The chemical problem at this site is how to cover a long, largely hydrophobic helical surface that is interrupted by threonines, tyrosines and a few charges. A binder must bury the nonpolar patches without stranding polar groups away from water.

The target is a PE domain-containing protein from Pseudonocardiaceae: MSDEGFEIDLADAQKAADVALPNLANHLRGPVTVLFSHEGLHGPGGNMPAVDNVQSVYAHYTDALAERLRHGREVIDATARTLRDIVTVYRRADGQI

The starting binder is a 92-residue minibinder with three helices: DKKKELLKLIANALDELQDVKEDLAGDDDDENYKKLIKALKENDFSEEDVKYIRSLVKKHEKFFKDIAKKDVTSVINKIKKIFAKFAKDDDD

Folding the sequences together gives this model.
């Protein structure tokens, strides 16, 4: 689209920072916890050596997935802070001028 | 200069969100997934057991891709839309 200029809607920016981004970050909390707990492969045989080998490899796989989600959550939270900072700067300038 | 600094900050945030979207949308080329499938075959797990593990992996992949396609994309687009309306007025 045309880039004739940028315009900040402070109400929409505030809503993104306070609602949309925190809701997304919160949607990731449960799955991160579940993935780090290594649920899913508690087989009925329990402690058979072959099951133990697969369990360890599966745990590494789910740890890698959990870290991807955890990192994503950190970026989402940082973006929310950035938007809040922008809104604060603009409101101070608007209220003081 | 203040507008330029703020636009730079949000451009960086959008770049990082785009990176998150791409990371979450990644799929079966995951090295850990390949190791998992190899380990199942090397330990004589049945095709039924392999199929079960594949279904767990697909469930996780679907969740990741849904987040990337729906939620992260939606937030990226909202932020872009907010900043597309940014005025070019320089008040410094």
């Amino acid at each position: 689209m045309s880039d004739e200029g940028f315009e900040i809607d402070l109400a929409d920016a505030q809503k993104a920072a306070d609602v949309a981004l925190p809701n997304l970050a919160n949607h990731l909390r449960g799955p991160v916890t579940v993935l780090f707990s290594h649920e899913g492969l508690h087989g009925p045989g329990g402690n058979m050596p072959a099951v133990d080998n697969v369990q360890s490899v599966y745990a590494h796989y789910t740890d890698a997935l959990a870290e991807r989600l955890r990192h994503g959550r950190e970026v989402i939270d940082a973006t929310a802070r950035t938007l809040r900072d922008i809104v604060t700067v603009y409101r101070r300038a608007d209220g003081q001028i | 200069d203040k507008k330029k600094e703020l636009l730079k900050l949000i451009a960086n945030a959008l770049d990082e969100l785009q990176d998150v979207k791409e990371d979450l949308a990644g799929d079966d080329d995951d090295e850990n997934y390949k190791k998992l499938i190899k380990a199942l075959k090397e330990n004589d797990f049945s095709e039924e057991d392999v199929k079960y593990i594949r279904s767990l992996v697909k469930k996780h992949e679907k969740f990741f891709k849904d987040i990337a396609k729906k939620d992260v994309t939606s937030v990226i687009n909202k932020i872009k839309k907010i900043f597309a309306k940014f005025a070019k007025d320089d008040d410094d």

All structures and binding effects here are model predictions, not experimental findings. Changes are always to the binder, and each variant is compared with the working design, the best so far.

## Positions 17 and 32

What follows from L to M at position 17 and N to D at position 32?

Result: The modelled interface holds steady, and the starting binder remains the working design. In helix 1, M17 keeps leucine's contacts with target I76 and T79 and adds V75. In helix 2, D32 lies against target Y61 as asparagine did. Both replacements are close in size to the originals, which may explain the tolerance.

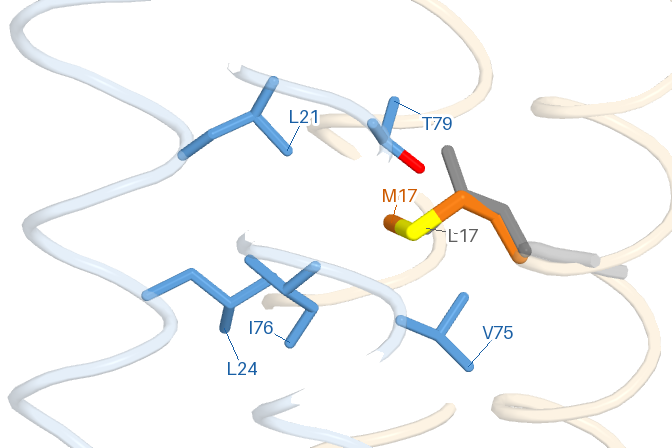
L to M at position 17 near target V75, I76 and T79, with the old side chain gray, the new one orange and target residues blue. The close-ups each come from a single predicted structure, whose polar contacts are dashed; the discussion ignores those that don't recur across predictions.

## Positions 17 and 86

How does the binder fare with L to F at position 17 and F to K at position 86?

Result: The modelled interface deteriorates sharply, so neither change is kept. F17 retains target I76 and T79 and reaches L21. In helix 3, however, K86 only grazes the target where phenylalanine packed against F6, I8 and Y90. Losing that hydrophobic cover is a plausible cause, though the bulkier F17 may contribute.

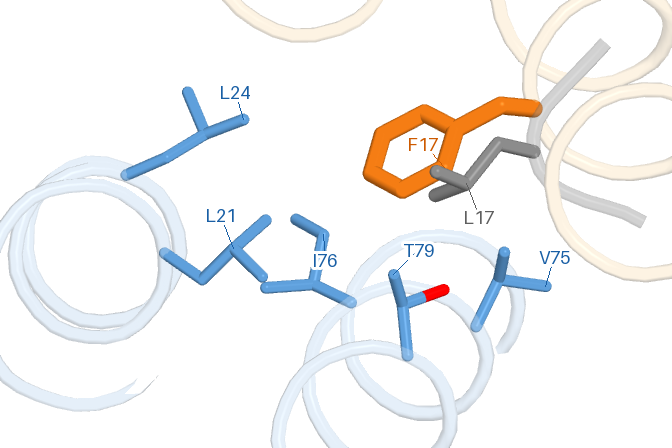
L to F at position 17, beside target L21, I76 and T79.

## Positions 63 and 71

What happens with F to Y at position 63 and D to T at position 71?

Result: There is a large deterioration in the modelled interface, and the variant is dropped. The binder shifts, and neither new helix 3 residue holds a steady contact. F63 had covered target L28, P31 and L69, while D71 touched L24. A hydroxyl may suit the nonpolar patch at 63 poorly, but the two effects cannot be separated.

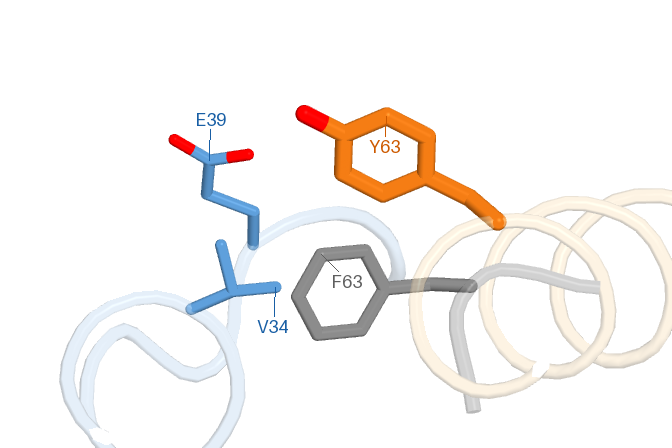
F to Y at position 63, with the old binder laid onto the new pose and target V34 and E39 drawn.

## Positions 3 and 75

What comes of K to R at position 3 and V to M at position 75?

Result: The modelled interface is essentially unchanged, as is the working design. R3 rests against target Y90, which lysine only brushed, and M75 extends valine's contact with target L21 to A20. Binder L6 and I79 each lose a partner and gain another, so the packing seems mostly redistributed.

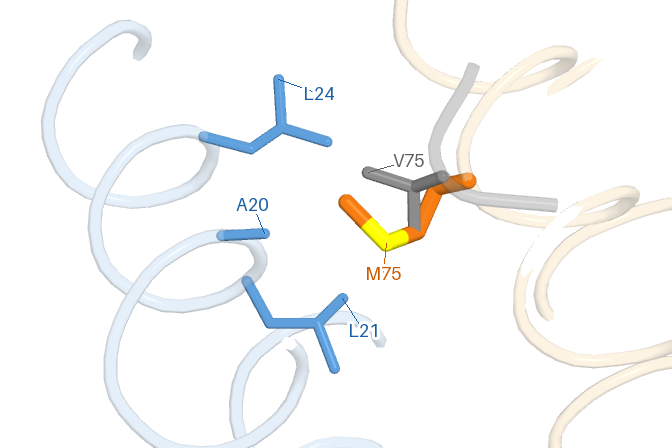
V to M at position 75, near target A20, L21 and L24.

## Positions 13 and 33

What is the effect of A to N at position 13 and Y to E at position 33?

Result: The modelled interface improves, and this variant becomes the working design. N13 in helix 1 keeps alanine's packing on target T79 and adds a hydrogen bond to T82. In helix 2, Y33 scarcely reached target Y61, and E33 has no stable contact. Pairing an amide with a threonine hydroxyl is a likely benefit, although both changes share the credit.

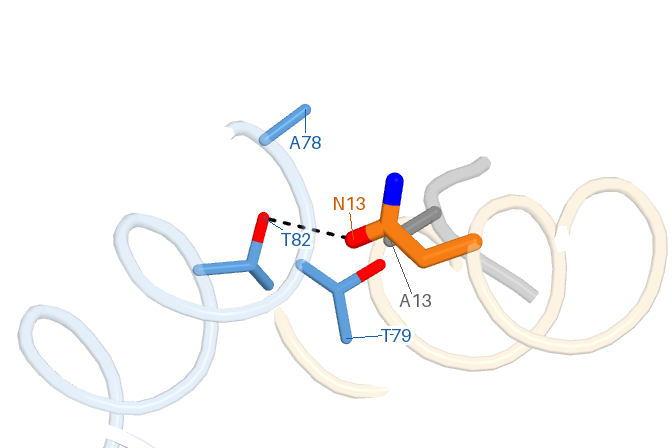
A to N at position 13, beside target A78, T79 and T82.

## Positions 45 and 64

How do F to H at position 45 and F to D at position 64 play out?

Result: The modelled interface stays level, and the changes are not adopted. Loop residue 45 trades target V54 for M48. D64 gives up most of phenylalanine's packing on target L65, R68 and L69. Binder D28 replaces D23 in a salt bridge to target R68, but the contacts do not fully explain why so much lost packing is tolerated.

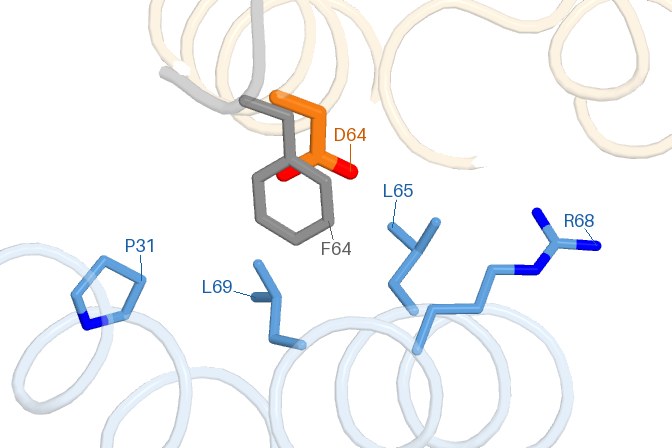
F to D at position 64, near target L65, R68 and L69.

## Positions 23 and 36

What about D to A at position 23 with L to Y at position 36?

Result: This pair is discarded because the modelled interface deteriorates greatly. A23 still touches target R68 but loses aspartate's salt bridge and backbone hydrogen bond, and binder D29 loses its bridge to R68 too. Y36 barely reaches target V57, whereas leucine packed on V57 and Y58. Both an unpartnered arginine and an oversized ring could be costly.

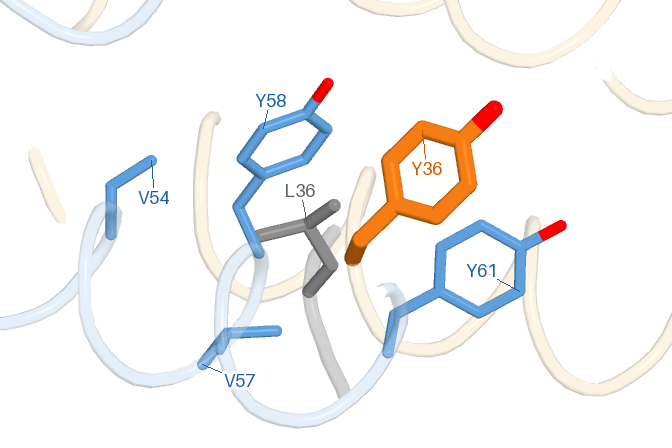
L to Y at position 36, near target V57, Y58 and Y61.

## Positions 32 and 63

Where do N to H at position 32 and F to D at position 63 lead?

Result: The modelled interface deteriorates severely, and the working design stands. H32 adds target A64 to its Y61 contact, but D63 loses phenylalanine's hold on target P31. Binder D23 also loses its salt bridge. A carboxylate probably suits this nonpolar spot badly, though histidine may share the blame.

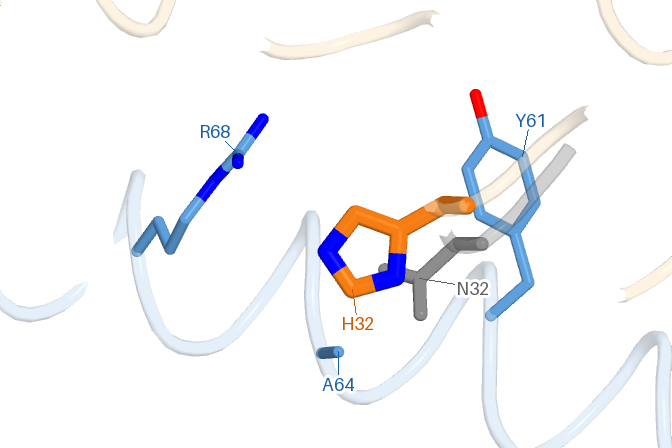
N to H at position 32, beside target Y61, A64 and R68.

## Positions 6 and 57

How does the design respond to L to M at position 6 and V to F at position 57?

Result: Little changes in the modelled interface, so neither is carried forward. M6 keeps target D85 and I86 but lets go of V89. In helix 3, F57 touches target Y61 just as valine did, its larger ring finding no additional partner.

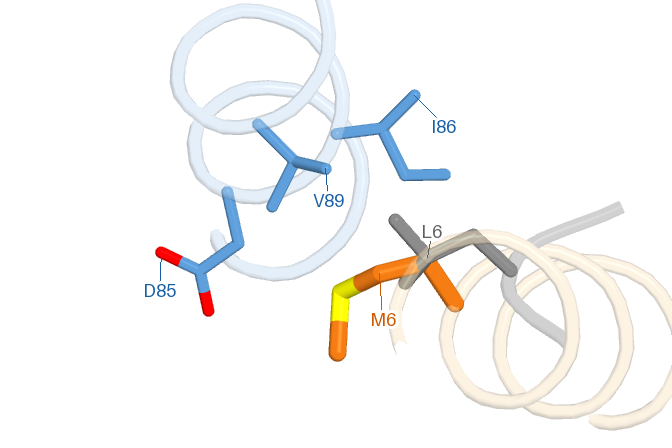
L to M at position 6, near target D85, I86 and V89.

## Positions 63 and 89

What do F to L at position 63 and D to K at position 89 bring?

Result: The modelled interface neither improves nor deteriorates appreciably, and the variant is set aside. L63 loses steady contact with target P31, while K89 reaches target F6 where aspartate had no regular partner. Since leucine is tolerated here, nonpolar character may matter more at 63 than that particular contact.

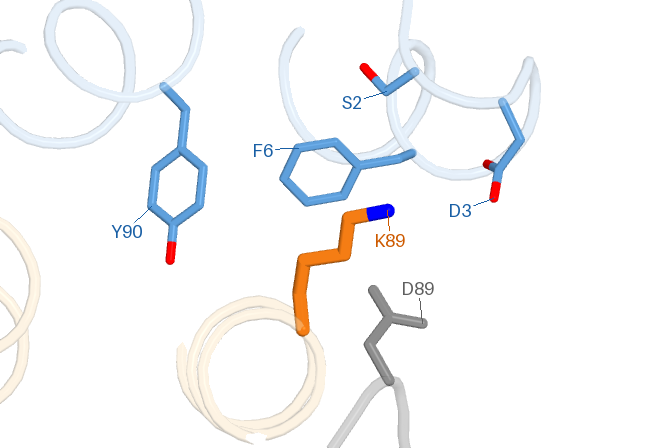
D to K at position 89, near target D3, F6 and Y90.

## Positions 36 and 89

What results from L to V at position 36 and D to E at position 89?

Result: The modelled interface is comparable, leaving the working design in place. V36 keeps target Y58 and exchanges V57 for Y61, so a smaller aliphatic group appears adequate. E89 touches target F6 as lysine did, suggesting that charge matters little at this end of helix 3.

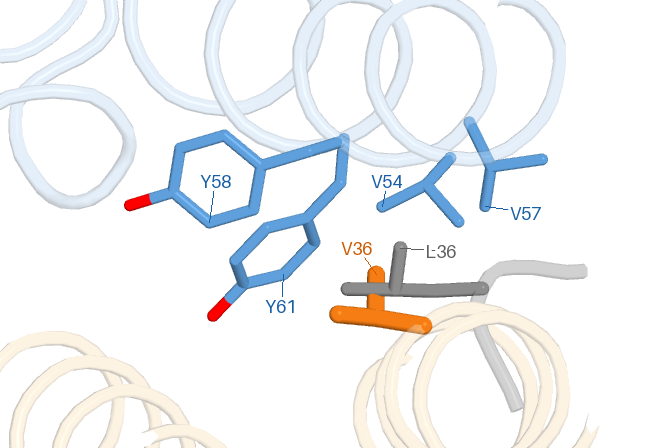
L to V at position 36, near target V57, Y58 and Y61.

## Positions 64 and 79

What happens with F to K at position 64 and I to K at position 79?

Result: The modelled interface deteriorates drastically, with no reliable placement of the binder, and the variant is dropped. F64 had covered target L65, R68 and L69, and I79 met L83. Because aspartate was tolerated at 64, suspicion falls on burying a charge at 79, or on placing K64 near the positive target R68.

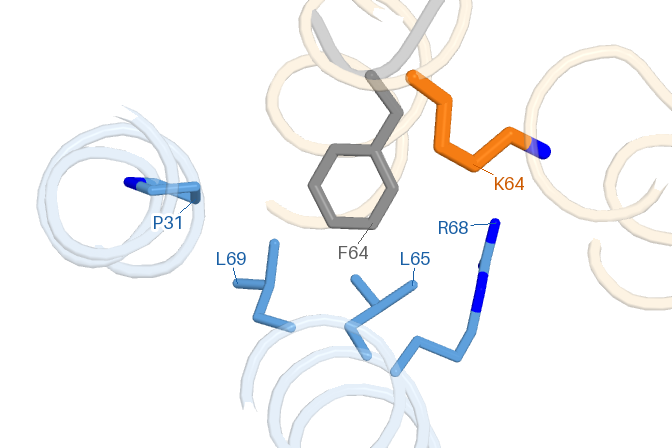
F to K at position 64, with the variant laid onto the earlier design's pose near target L65, R68 and L69.

## Positions 10 and 57

How do I to L at position 10 and V to P at position 57 affect the fit?

Result: The modelled interface improves, and both changes join N13 and E33 in the working design. L10 keeps isoleucine's partners, target T82, L83 and I86. P57 adds target Y58 to Y61, and binder E33, L36 and I53 each gain a contact with one of these tyrosines. Proline may adjust helix 3 to fit the rings, though leucine could also help.

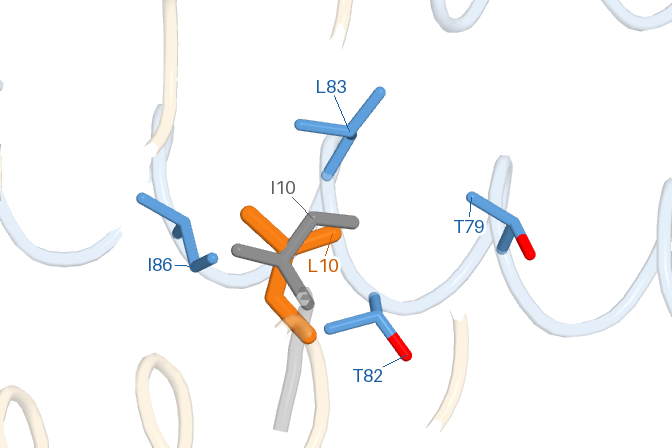
I to L at position 10, beside target T82, L83 and I86.

## Positions 64 and 86

What follows from F to L at position 64 and F to I at position 86?

Result: The modelled interface holds its level, and neither change is kept. L64 preserves packing on target L65, R68 and L69. I86 retains target Y90 but loses D9, L10 and A13. Set against the earlier lysine variant, this suggests that staying hydrophobic at 86 matters more than being aromatic.

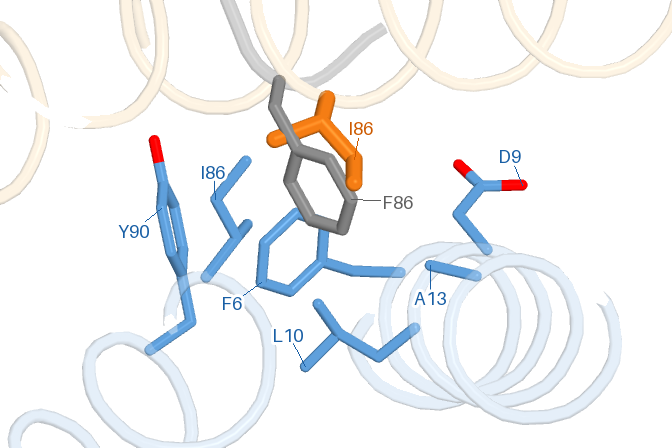
F to I at position 86, near target D9, L10, A13 and Y90.

## Positions 63 and 64

What if F to L at position 63 accompanies F to L at position 64?

Result: Both the modelled interface and the working design stay much as they are. L63 keeps target P31 but no longer reaches H27 or L28, while L64 retains all of phenylalanine's partners. Neither ring seems essential when leucine takes its place.

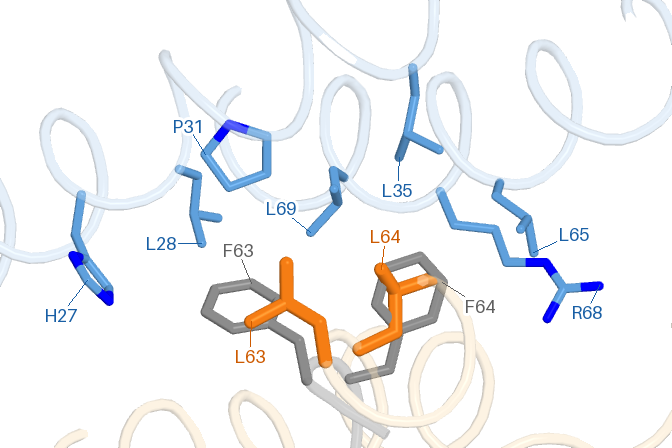
F to L at positions 63 and 64, near target L28, P31, L65 and L69.

## Positions 3 and 32

What comes of K to L at position 3 and N to L at position 32?

Result: A steep deterioration of the modelled interface rules this variant out. L3 still meets target V89 and Y90, and L32 still meets Y61, so their own contacts do not explain it. Binder E33 and L36 lose target Y61, and L6 loses V89, hinting that the changes disturb neighboring packing.

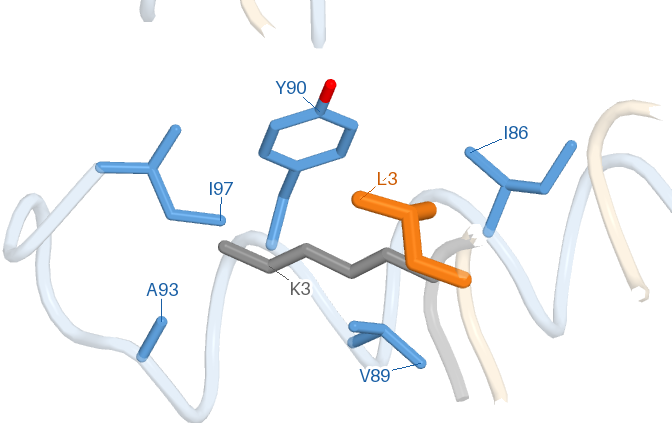
K to L at position 3, beside target V89 and Y90.

## Positions 9 and 36

How does the binder fare with L to F at position 9 and L to E at position 36?

Result: The modelled interface deteriorates heavily, and the pair is dropped. F9 only skims target T82, against which leucine packed. E36 keeps target Y61 but loses V57 and Y58. A charge is probably a poor match for this nonpolar patch, although the ring at 9 may also fit badly.

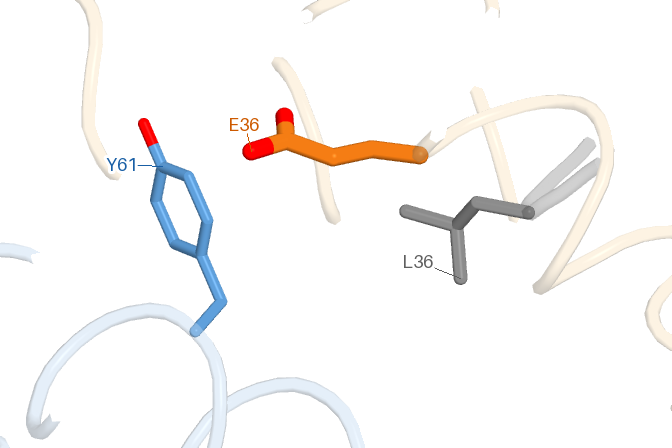
L to E at position 36, with the old binder laid onto the new pose and target Y61 drawn.

## Positions 13 and 33

What is the effect of N to K at position 13 and E to K at position 33?

Result: The modelled interface deteriorates, so N13 and E33 stay. K13 packs on target A78 and T79 but loses the hydrogen bond to T82. K33 hardly reaches target Y61, which glutamate lay against. Either loss could account for the decline.

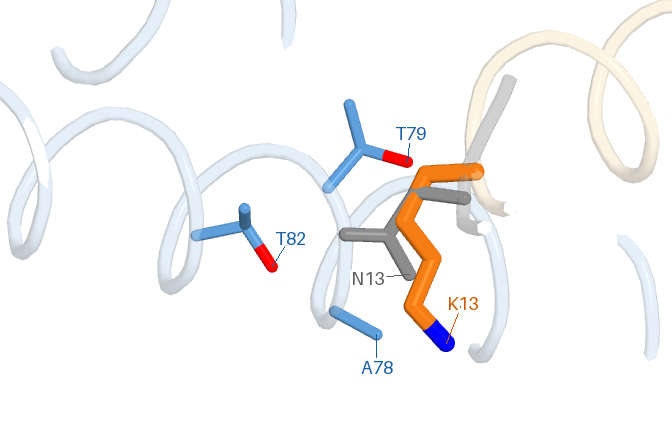
N to K at position 13, beside target A78, T79 and T82.

## Positions 13 and 63

What happens with N to A at position 13 and F to L at position 63?

Result: The modelled interface deteriorates sharply, and the working design is retained. A13 keeps target T79 but cannot hydrogen-bond to T82, while L63 keeps only target P31. Leucine at 63 was tolerated in two other variants, so losing asparagine is the likelier cause.

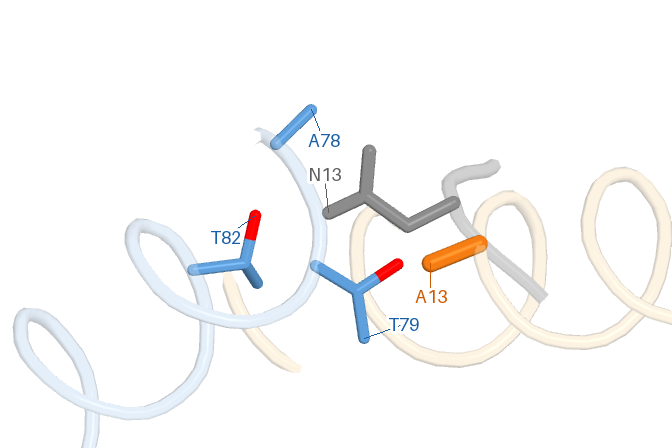
N to A at position 13, beside target A78, T79 and T82.

## What the predictions favor

The best design carries four changes: I to L at position 10, A to N at 13, Y to E at 33 and V to P at 57. Its modelled interface is confidently predicted and greatly improved over the start.

Its sequence is: DKKKELLKLLANNLDELQDVKEDLAGDDDDENEKKLIKALKENDFSEEDVKYIRSLPKKHEKFFKDIAKKDVTSVINKIKKIFAKFAKDDDD

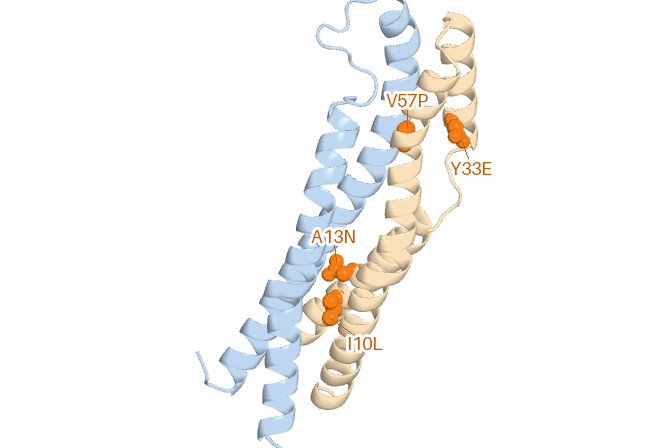
The final complex, with the target pale blue, the binder pale orange and side chains that differ from the start as orange spheres.

The predictions favor broad nonpolar coverage with a few well-placed polar groups. On helix 1, binder L6, L10, L17 and V20 cover the target helix from G72 to V89, with methionine tolerated at 6 and 17. Asparagine at 13, hydrogen-bonded to target T82, is the best-supported polar choice. Binder D23 pairs with target R68, although some variants lose that salt bridge without penalty.

Target Y58 and Y61 are well served by leucine or valine at binder position 36, a small polar residue at 32 and proline at 57, which arrived together with L10. On helix 3, the predictions favor phenylalanine or leucine at 63, phenylalanine or isoleucine at 86, and keeping isoleucine at 79. Positions 64 and 89 appear more forgiving.

Since every change was tested in a pair, the warnings are inferences. The predictions argue against charges at 36, 63, 79 and 86, tyrosine at 36 or 63, and giving up the asparagine at 13. They also suggest caution with phenylalanine at 9 or 17, leucine at 3, and histidine or leucine at 32.